# Reading a nanobody interface, one mutant at a time

The target is a DNA alkylation repair protein from Burkholderiaceae, or possibly one domain of it: MNTWKDFVGDLMKIESLRLARDEAVENWGADIPTTLLFGRLGKSVAERFDEYSPEDRAYIFDTIERGMRSKSVDLKTFVATGLLESLYTQARGDDAFLTRMEVHLGSVSRAHLRDWGMWHQS

The starting binder is a nanobody of 117 residues: EVQLVESGGGLVQPGRSLTLSCAASGSILNVLFMGWYRQAPGKQRELVAAIYGGSLFYADSVKGRFTISRDNAKNSIYLQMNSLRPEDTALYYCARVERYNGWKEYWGQGTQVTVSS

Computed backbone of the complex, before any changes:
């Protein structure tokens, strides 16, 4: 997985994420900032978490972890700061949901959110 | 609820400058995205300049001519527009995204910029 476009393409196999991408582009234009697009995708994953089949949920979180393990600093940054931080922010304040979500996070994704949460308390 | 109010638009000659302002009616702490969009008649809305995650973005058509800035104490962002061209003519919108207590998107009503002889 080399580019943010490849990463988004992989996620577009999931219908609800295709719809979220299409809505983001409709509302914000085709030149939507990449990190904002990733934020919209993270928001959608959080909102529809319980609606995914077990297979689709595993695929989504495996794709996220593959993005976090990318050799591309840009892709890792978009996944970390756009997608993962938005996903966590949507889950924040709902401990039961946070617990369910954390089971699906890969090790690099989990480590990022742990470190980010410790330093973004303001 | 936050409201965004743009100002500073007008009619100017090519080559001149304008500064657009966008004032928020309430606190703008910890925003994810703040930026300027523009839309000309018959065209799609396009992103002009933005502040996102501490980084700056500029559309290629405005790089070197436009500068985005913010004043947190006044809850405002600005767009300094230099060397204006007729193709910069558009309705300019301020936009903002927050995610602290749920995803919230805000748009201003727009301020008209017309660049004509």
């Amino acid at each position: 997985m080399n580019t943010w476009k490849d990463f988004v393409g992989d996620l577009m196999k999931i219908e609800s994420l295709r719809l979220a991408r299409d809505e983001a582009v409709e509302n914000w234009g085709a030149d939507i900032p990449t990190t904002l697009l990733f934020g919209r995708l993270g928001k959608s994953v959080a909102e529809r978490f319980d609606e995914y089949s077990p297979e689709d949920r595993a695929y989504i979180f495996d794709t996220i972890e593959r993005g976090m393990r990318s050799k591309s600093v840009d892709l890792k940054t978009f996944v970390a700061t756009g997608l993962l931080e938005s996903l966590y922010t949507q889950a924040r304040g709902d401990d039961a949901f946070l617990t369910r979500m954390e089971v699906h996070l890969g090790s690099v994704s989990r480590a990022h959110l742990r470190d980010w949460g410790m330093w973004h308390q303001s | 609820e936050v409201q965004l109010v743009e100002s500073g638009g007008g009619l100017v000659q090519p080559g001149r400058s304008l500064t657009l302002s966008c004032a928020a009616s309430g606190s703008i702490l910890n925003v994810l995205f703040m930026g300027w969009y523009r839309q000309a008649p018959g065209k799609q809305r396009e992103l002009v300049a933005a502040i996102y995650g501490g980084s700056l973005f500029y559309a290629d058509s405005v790089k070197g001519r436009f500068t985005i800035s913010r004043d947190n104490a006044k809850n405002s962002i600005y767009l300094q527009m230099n060397s204006l061209r007729p193709e910069d003519t558009a309705l300019y919108y301020c936009a903002r995204v927050e995610r602290y207590n749920g995803w919230k998107e805000y748009w201003g009503q727009g301020t008209q910029v017309t660049v004509s002889s």

The site is mostly helical. Target W28 is surrounded by binder F33, Y37, A95, V97, E105 and W107, while binder W103 lies against target L36, G39, R40 and K43. Binder R99 and Y100, in the CDR3 loop, reach the stretch holding target E85, S86, T89 and R92.

All structures and binding outcomes here are computed, not measured. Numbering is sequential along each chain and follows no antibody scheme. Each mutant is built on the running best and compared with it.

## L29->F and G53->A

What are L29->F and G53->A likely to do to binding?

Result: They likely enhance it, and both enter the running best.

In CDR1, binder position 29 makes no lasting target contact as leucine or phenylalanine. In CDR2, A53 brushes target T35, where glycine had no steady contact. Alanine might also stiffen the loop, but the contacts explain little, and neither replacement can be credited alone.

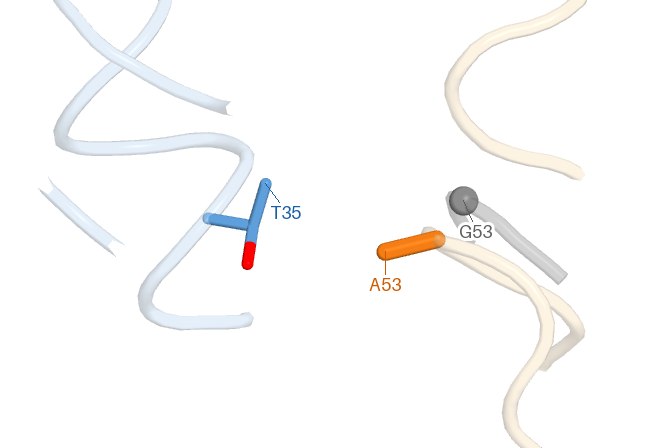
G53->A beside target T35, with the old side chain gray, the new one orange and target residues blue. The close-ups each come from a single predicted structure, whose polar contacts are dashed; some don't hold up in repeat predictions, and the text doesn't count them.

## N101->G and E105->D

How should N101->G with E105->D compare with the running best?

Result: Binding is likely much impaired, so neither is kept.

In CDR3, N101 only grazes target R92, but E105 rests against target W28, hydrogen-bonds to it and forms a salt bridge with target R40. The mutant has no reliable modelled placement. Aspartate keeps the charge but may be too short, and glycine may loosen the loop.

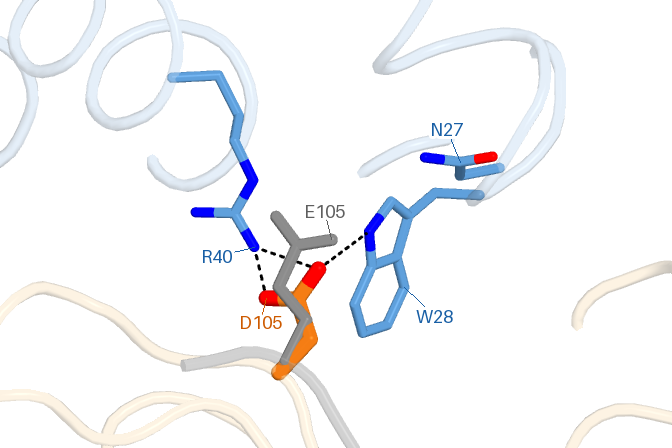
E105->D with target N27, W28 and R40.

## F33->I and E105->Y

With F33->I and E105->Y, would the binder hold the target more firmly?

Result: No, far less firmly in the prediction, and the running best stands.

F33 in CDR1 covers target W28, P33 and L36. Isoleucine lacks its flat ring, and tyrosine at binder position 105 cannot form the salt bridge to target R40. Either loss could matter, but the modelled complex is too uncertain to say.

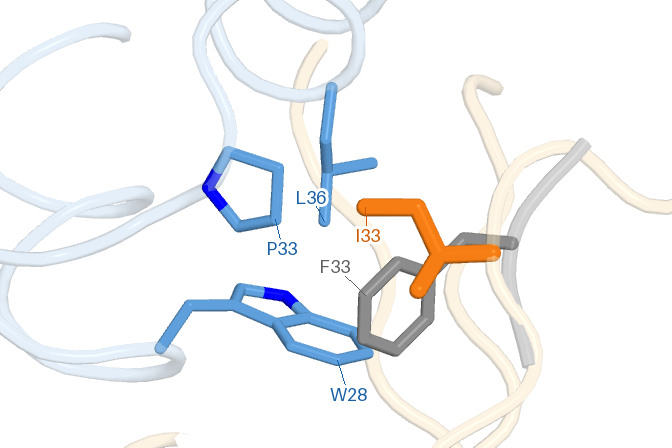
F33->I laid onto the earlier design's pose, with target W28, P33 and L36.

## F33->M and W103->Y

Could F33->M and W103->Y give the binder a tighter hold?

Result: No, the predicted hold is much looser, and both are dropped.

W103 in CDR3 spans target L36, G39, R40 and K43, and its backbone hydrogen-bonds to target Q90. Tyrosine offers a smaller surface, while methionine trades binder F33's rigid ring for a flexible chain. No convincing arrangement emerges, so poorer packing is only an inference.

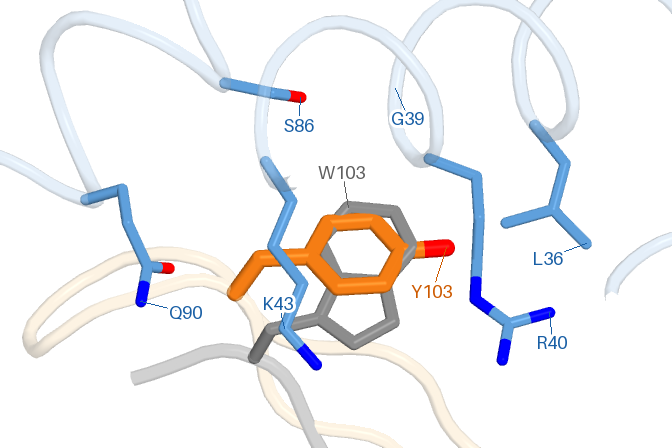
W103->Y with target L36, G39, R40, K43, S86 and Q90.

## A53->Q and W103->Y

Do A53->Q and W103->Y disrupt association with the target?

Result: Yes, predicted association is severely disrupted, and neither is kept.

Binder A53 only skims target T35, and glutamine needs more room. The mutant cannot be placed reliably. Sharing W103->Y with the previous mutant makes that replacement a suspect, although each time it has a companion.

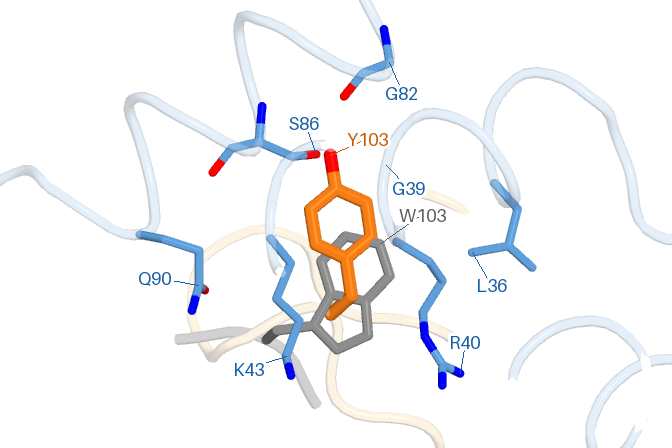
W103->Y laid onto the earlier design's pose, near target L36, G39, R40, K43 and Q90.

## E105->Y

Would you expect E105->Y alone to loosen the hold?

Result: Yes, the predicted hold loosens greatly, so E105 stays.

This replacement suffices to leave the binding mode unresolved, even with binder F33 intact. Glutamate probably suits the spot because it can accept a hydrogen bond from target W28 while pairing with positively charged target R40. Tyrosine is bulkier and neutral.

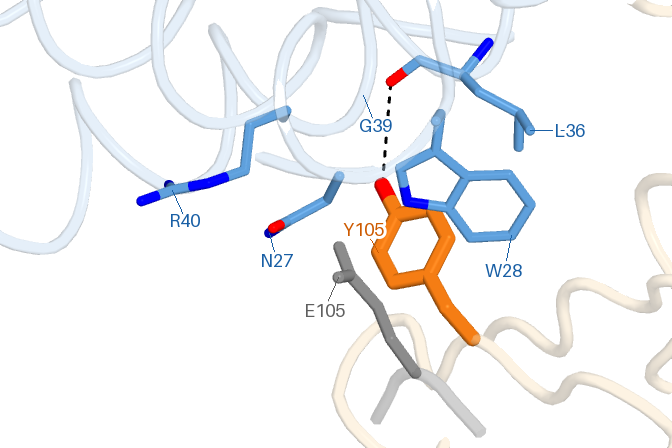
E105->Y with target N27, W28, L36, G39 and R40.

## Y100->H and G102->Y

What are Y100->H and G102->Y likely to do to binding?

Result: They likely diminish it sharply, and both are dropped.

In CDR3, Y100 leans on target R92 and bonds to it through its own backbone, while G102 just reaches target Q90. The mutant's contacts cannot be trusted. Glycine may permit a turn that tyrosine strains, though the smaller histidine could also contribute.

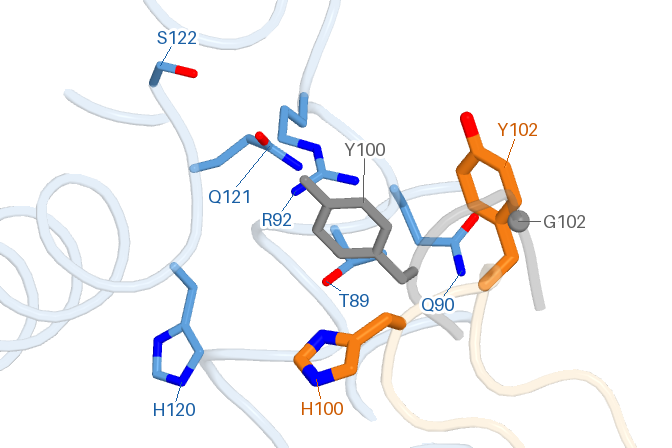
Y100->H and G102->Y with target T89, Q90, R92, H120, Q121 and S122.

## Y52->L and E98->D

What binding outcome would you expect from Y52->L with E98->D?

Result: Binding is likely comparable, and the running best is unchanged.

In CDR2, L52 keeps tyrosine's contact with target P33 but loses target T35. Position 98 in CDR3 has no steady target partner either way. Elsewhere, binder W103 gains packing against target T35 and G82, while binder R99 loses its hydrogen bonds to target T81 and S86. These shifts may cancel out.

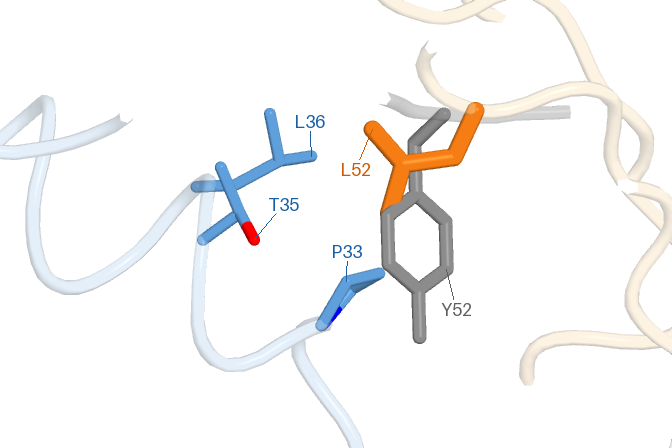
Y52->L with target P33, T35 and L36.

## G102->Y and W103->Q

Given G102->Y and W103->Q, would the binder grip more firmly?

Result: No, the modelled grip is far weaker, and neither is kept.

Glutamine removes the broad ring that binder W103 lays along the helix around target G39, and tyrosine adds bulk where glycine grazed target Q90. No dependable complex emerges. An aromatic ring next door apparently does not compensate, and may itself do harm.

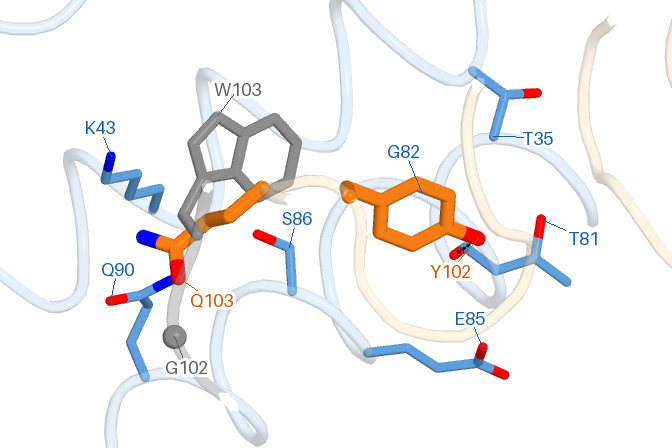
W103->Q and G102->Y with target T35, K43, T81, G82, E85, S86 and Q90.

## A95->K and V97->Y

Could A95->K and V97->Y tighten the hold?

Result: No, a much looser hold is predicted, and the running best stands.

These small CDR3 residues both sit against target W28, and V97 also meets target L36. Lysine and tyrosine plausibly crowd the space that the target's tryptophan fills, and lysine may bury a charge. The mutant's placement is too doubtful to confirm either idea.

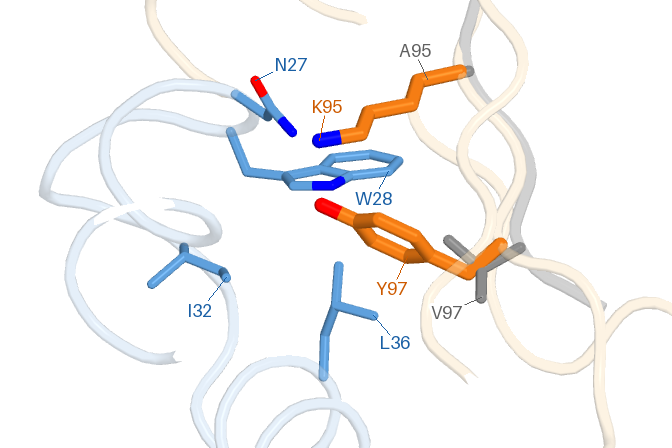
V97->Y and A95->K laid onto the earlier design's pose, with target N27, W28, I32 and L36.

## R99->N

Does R99->N disrupt the binder's association with the target?

Result: No, predicted association is promoted, and N99 joins the running best.

Binder R99 forms a salt bridge with target E85 and hydrogen-bonds to target S86 and the backbone of target T81. Asparagine instead nestles against target T89 and hydrogen-bonds to it. Binder Y52 also gains a hydrogen bond to target T35, while binder W103 loses its packing against target R40.

A short polar side chain may fit this helix at less cost in flexibility. Giving up a salt bridge need not hurt a design.

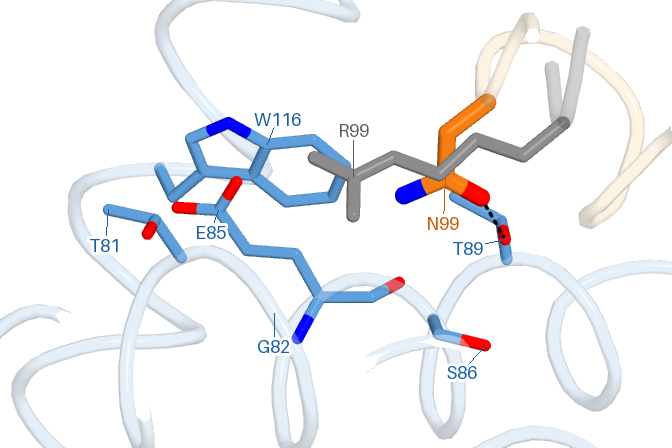
R99->N with target T81, G82, E85, S86, T89 and W116.

## V97->I and G102->Q

Would you expect V97->I and G102->Q to loosen the hold?

Result: Yes, the computed hold is far looser, so both are dropped.

Binder V97 fits against target W28 and L36, where even an extra carbon might crowd. Binder G102 lightly meets target T89 and Q90. The mutant yields no trustworthy contacts. Every mutant replacing this glycine has fared badly, but always with a second replacement.

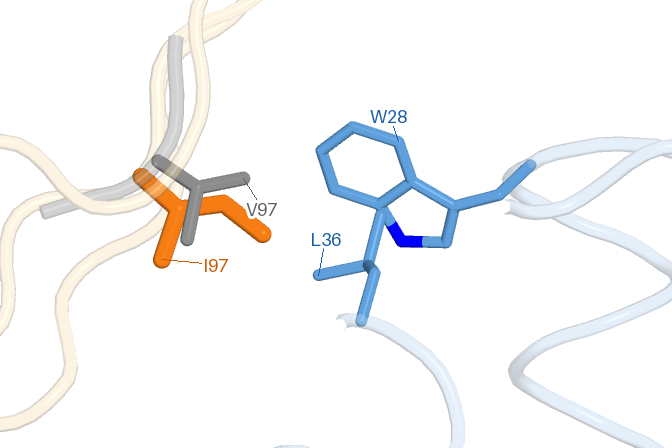
V97->I with target W28 and L36.

## Y52->I and Y100->R

What are Y52->I and Y100->R likely to do to binding?

Result: They likely enhance it, and both are carried forward.

Binder I52 keeps the contact with target P33 but gives up tyrosine's packing and hydrogen bonds with target T35. Binder R100 retains the backbone hydrogen bond to target R92, which requires no particular side chain. These contacts do not explain the gain, and either replacement could be responsible.

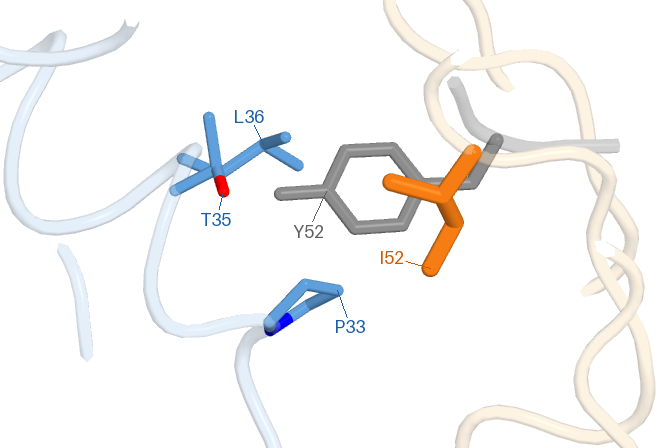
Y52->I with target P33, T35 and L36.

## L32->I and N101->Q

How should L32->I with N101->Q fare against the running best?

Result: Binding is likely comparable, and neither is adopted.

L32 in CDR1 now rests against target T35 and L36, which isoleucine only brushes. Binder N101 grazes target T89 and R92, and glutamine just T89. Both replacements preserve side-chain character, which may be why the lighter contact is tolerated.

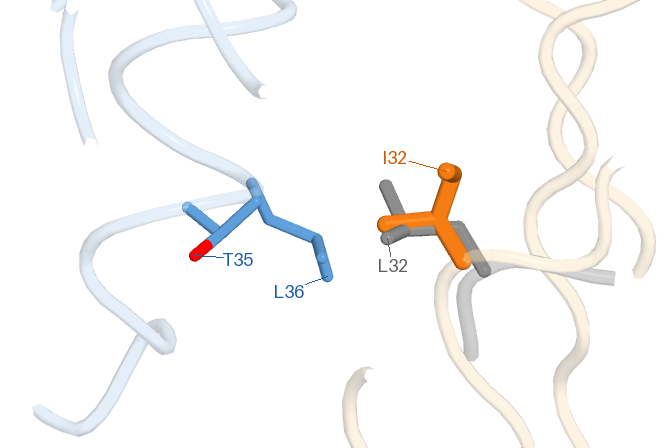
L32->I with target T35 and L36.

## N99->Q and W103->I

With N99->Q and W103->I, would the binder hold on more firmly?

Result: No, it is predicted to hold far less firmly, and both are dropped.

Binder N99 hydrogen-bonds to target T89 and the backbone of target E85, and the longer glutamine may overshoot. Isoleucine probably cannot cover target L36, G39, K43 and S86 as binder W103 does. The mutant has no settled placement, and the two effects cannot be separated.

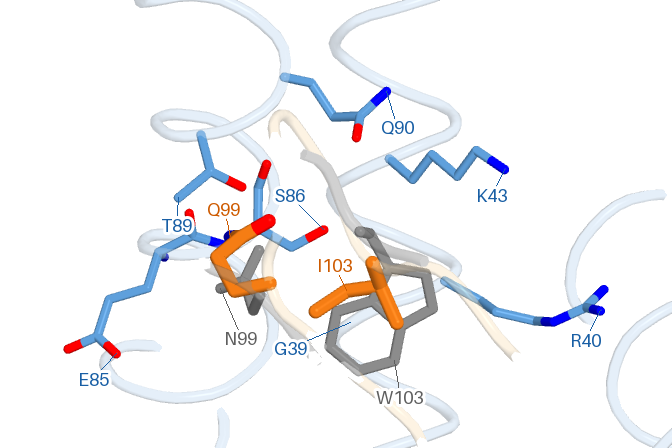
W103->I and N99->Q laid onto the earlier design's pose, near target G39, K43, E85, S86 and T89.

## R100->M and N101->V

Could R100->M and N101->V give a tighter hold?

Result: No, the expected hold is looser, and the running best stands.

Binder M100 keeps the backbone bond to target R92, but V101 loses asparagine's light contacts with target T89 and R92. Binder N99 also loses its bond to the backbone of target E85. Making these neighbours nonpolar may shift the loop.

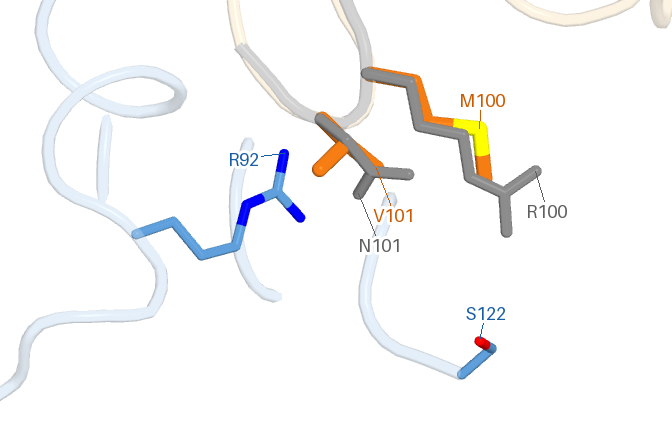
R100->M and N101->V with target R92 and S122.

## The overall best: L29->F, Y52->I, G53->A, R99->N and Y100->R

The overall best design is: EVQLVESGGGLVQPGRSLTLSCAASGSIFNVLFMGWYRQAPGKQRELVAAIIAGSLFYADSVKGRFTISRDNAKNSIYLQMNSLRPEDTALYYCARVENRNGWKEYWGQGTQVTVSS

Its predicted binding is far better than that of the start, and its modelled interface is moderately confident.

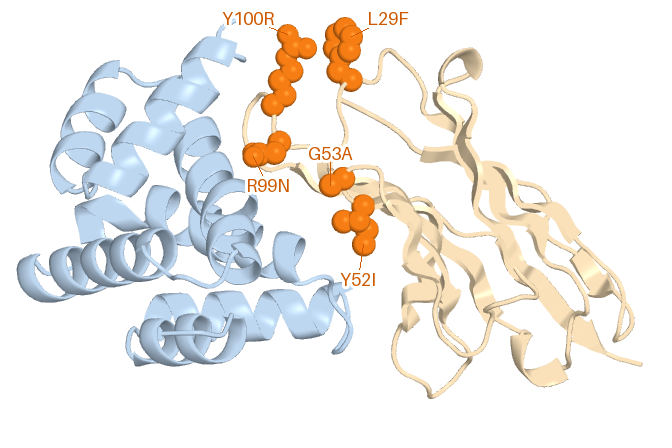
The whole final complex, with the target pale blue, the binder pale orange and side chains that differ from the start as orange spheres.

## What this target wants from a binder

The predictions favor a close enclosure of target W28, built from aromatic binder F33, Y37 and W107, small A95 and V97, and E105, which also pairs with target R40. The case for glutamate is the most direct, because E105->Y alone is very costly. Binder framework residues R45 and L47 add hydrogen bonds to target N27 and D31, though neither is varied.

Along the helices, the predictions favor tryptophan at binder position 103 and glycine at 102, judging from paired replacements. At binder position 99, short, polar asparagine facing target T89 does better than arginine. Binder position 100 bonds to target R92 through its backbone, and an aliphatic side chain at binder position 52 appears sufficient against target P33.

In the binder, the predictions argue against replacing E105 and, less directly, against losing the rings of F33 or W103, enlarging A95, V97 or G102, or making positions 100 and 101 both nonpolar.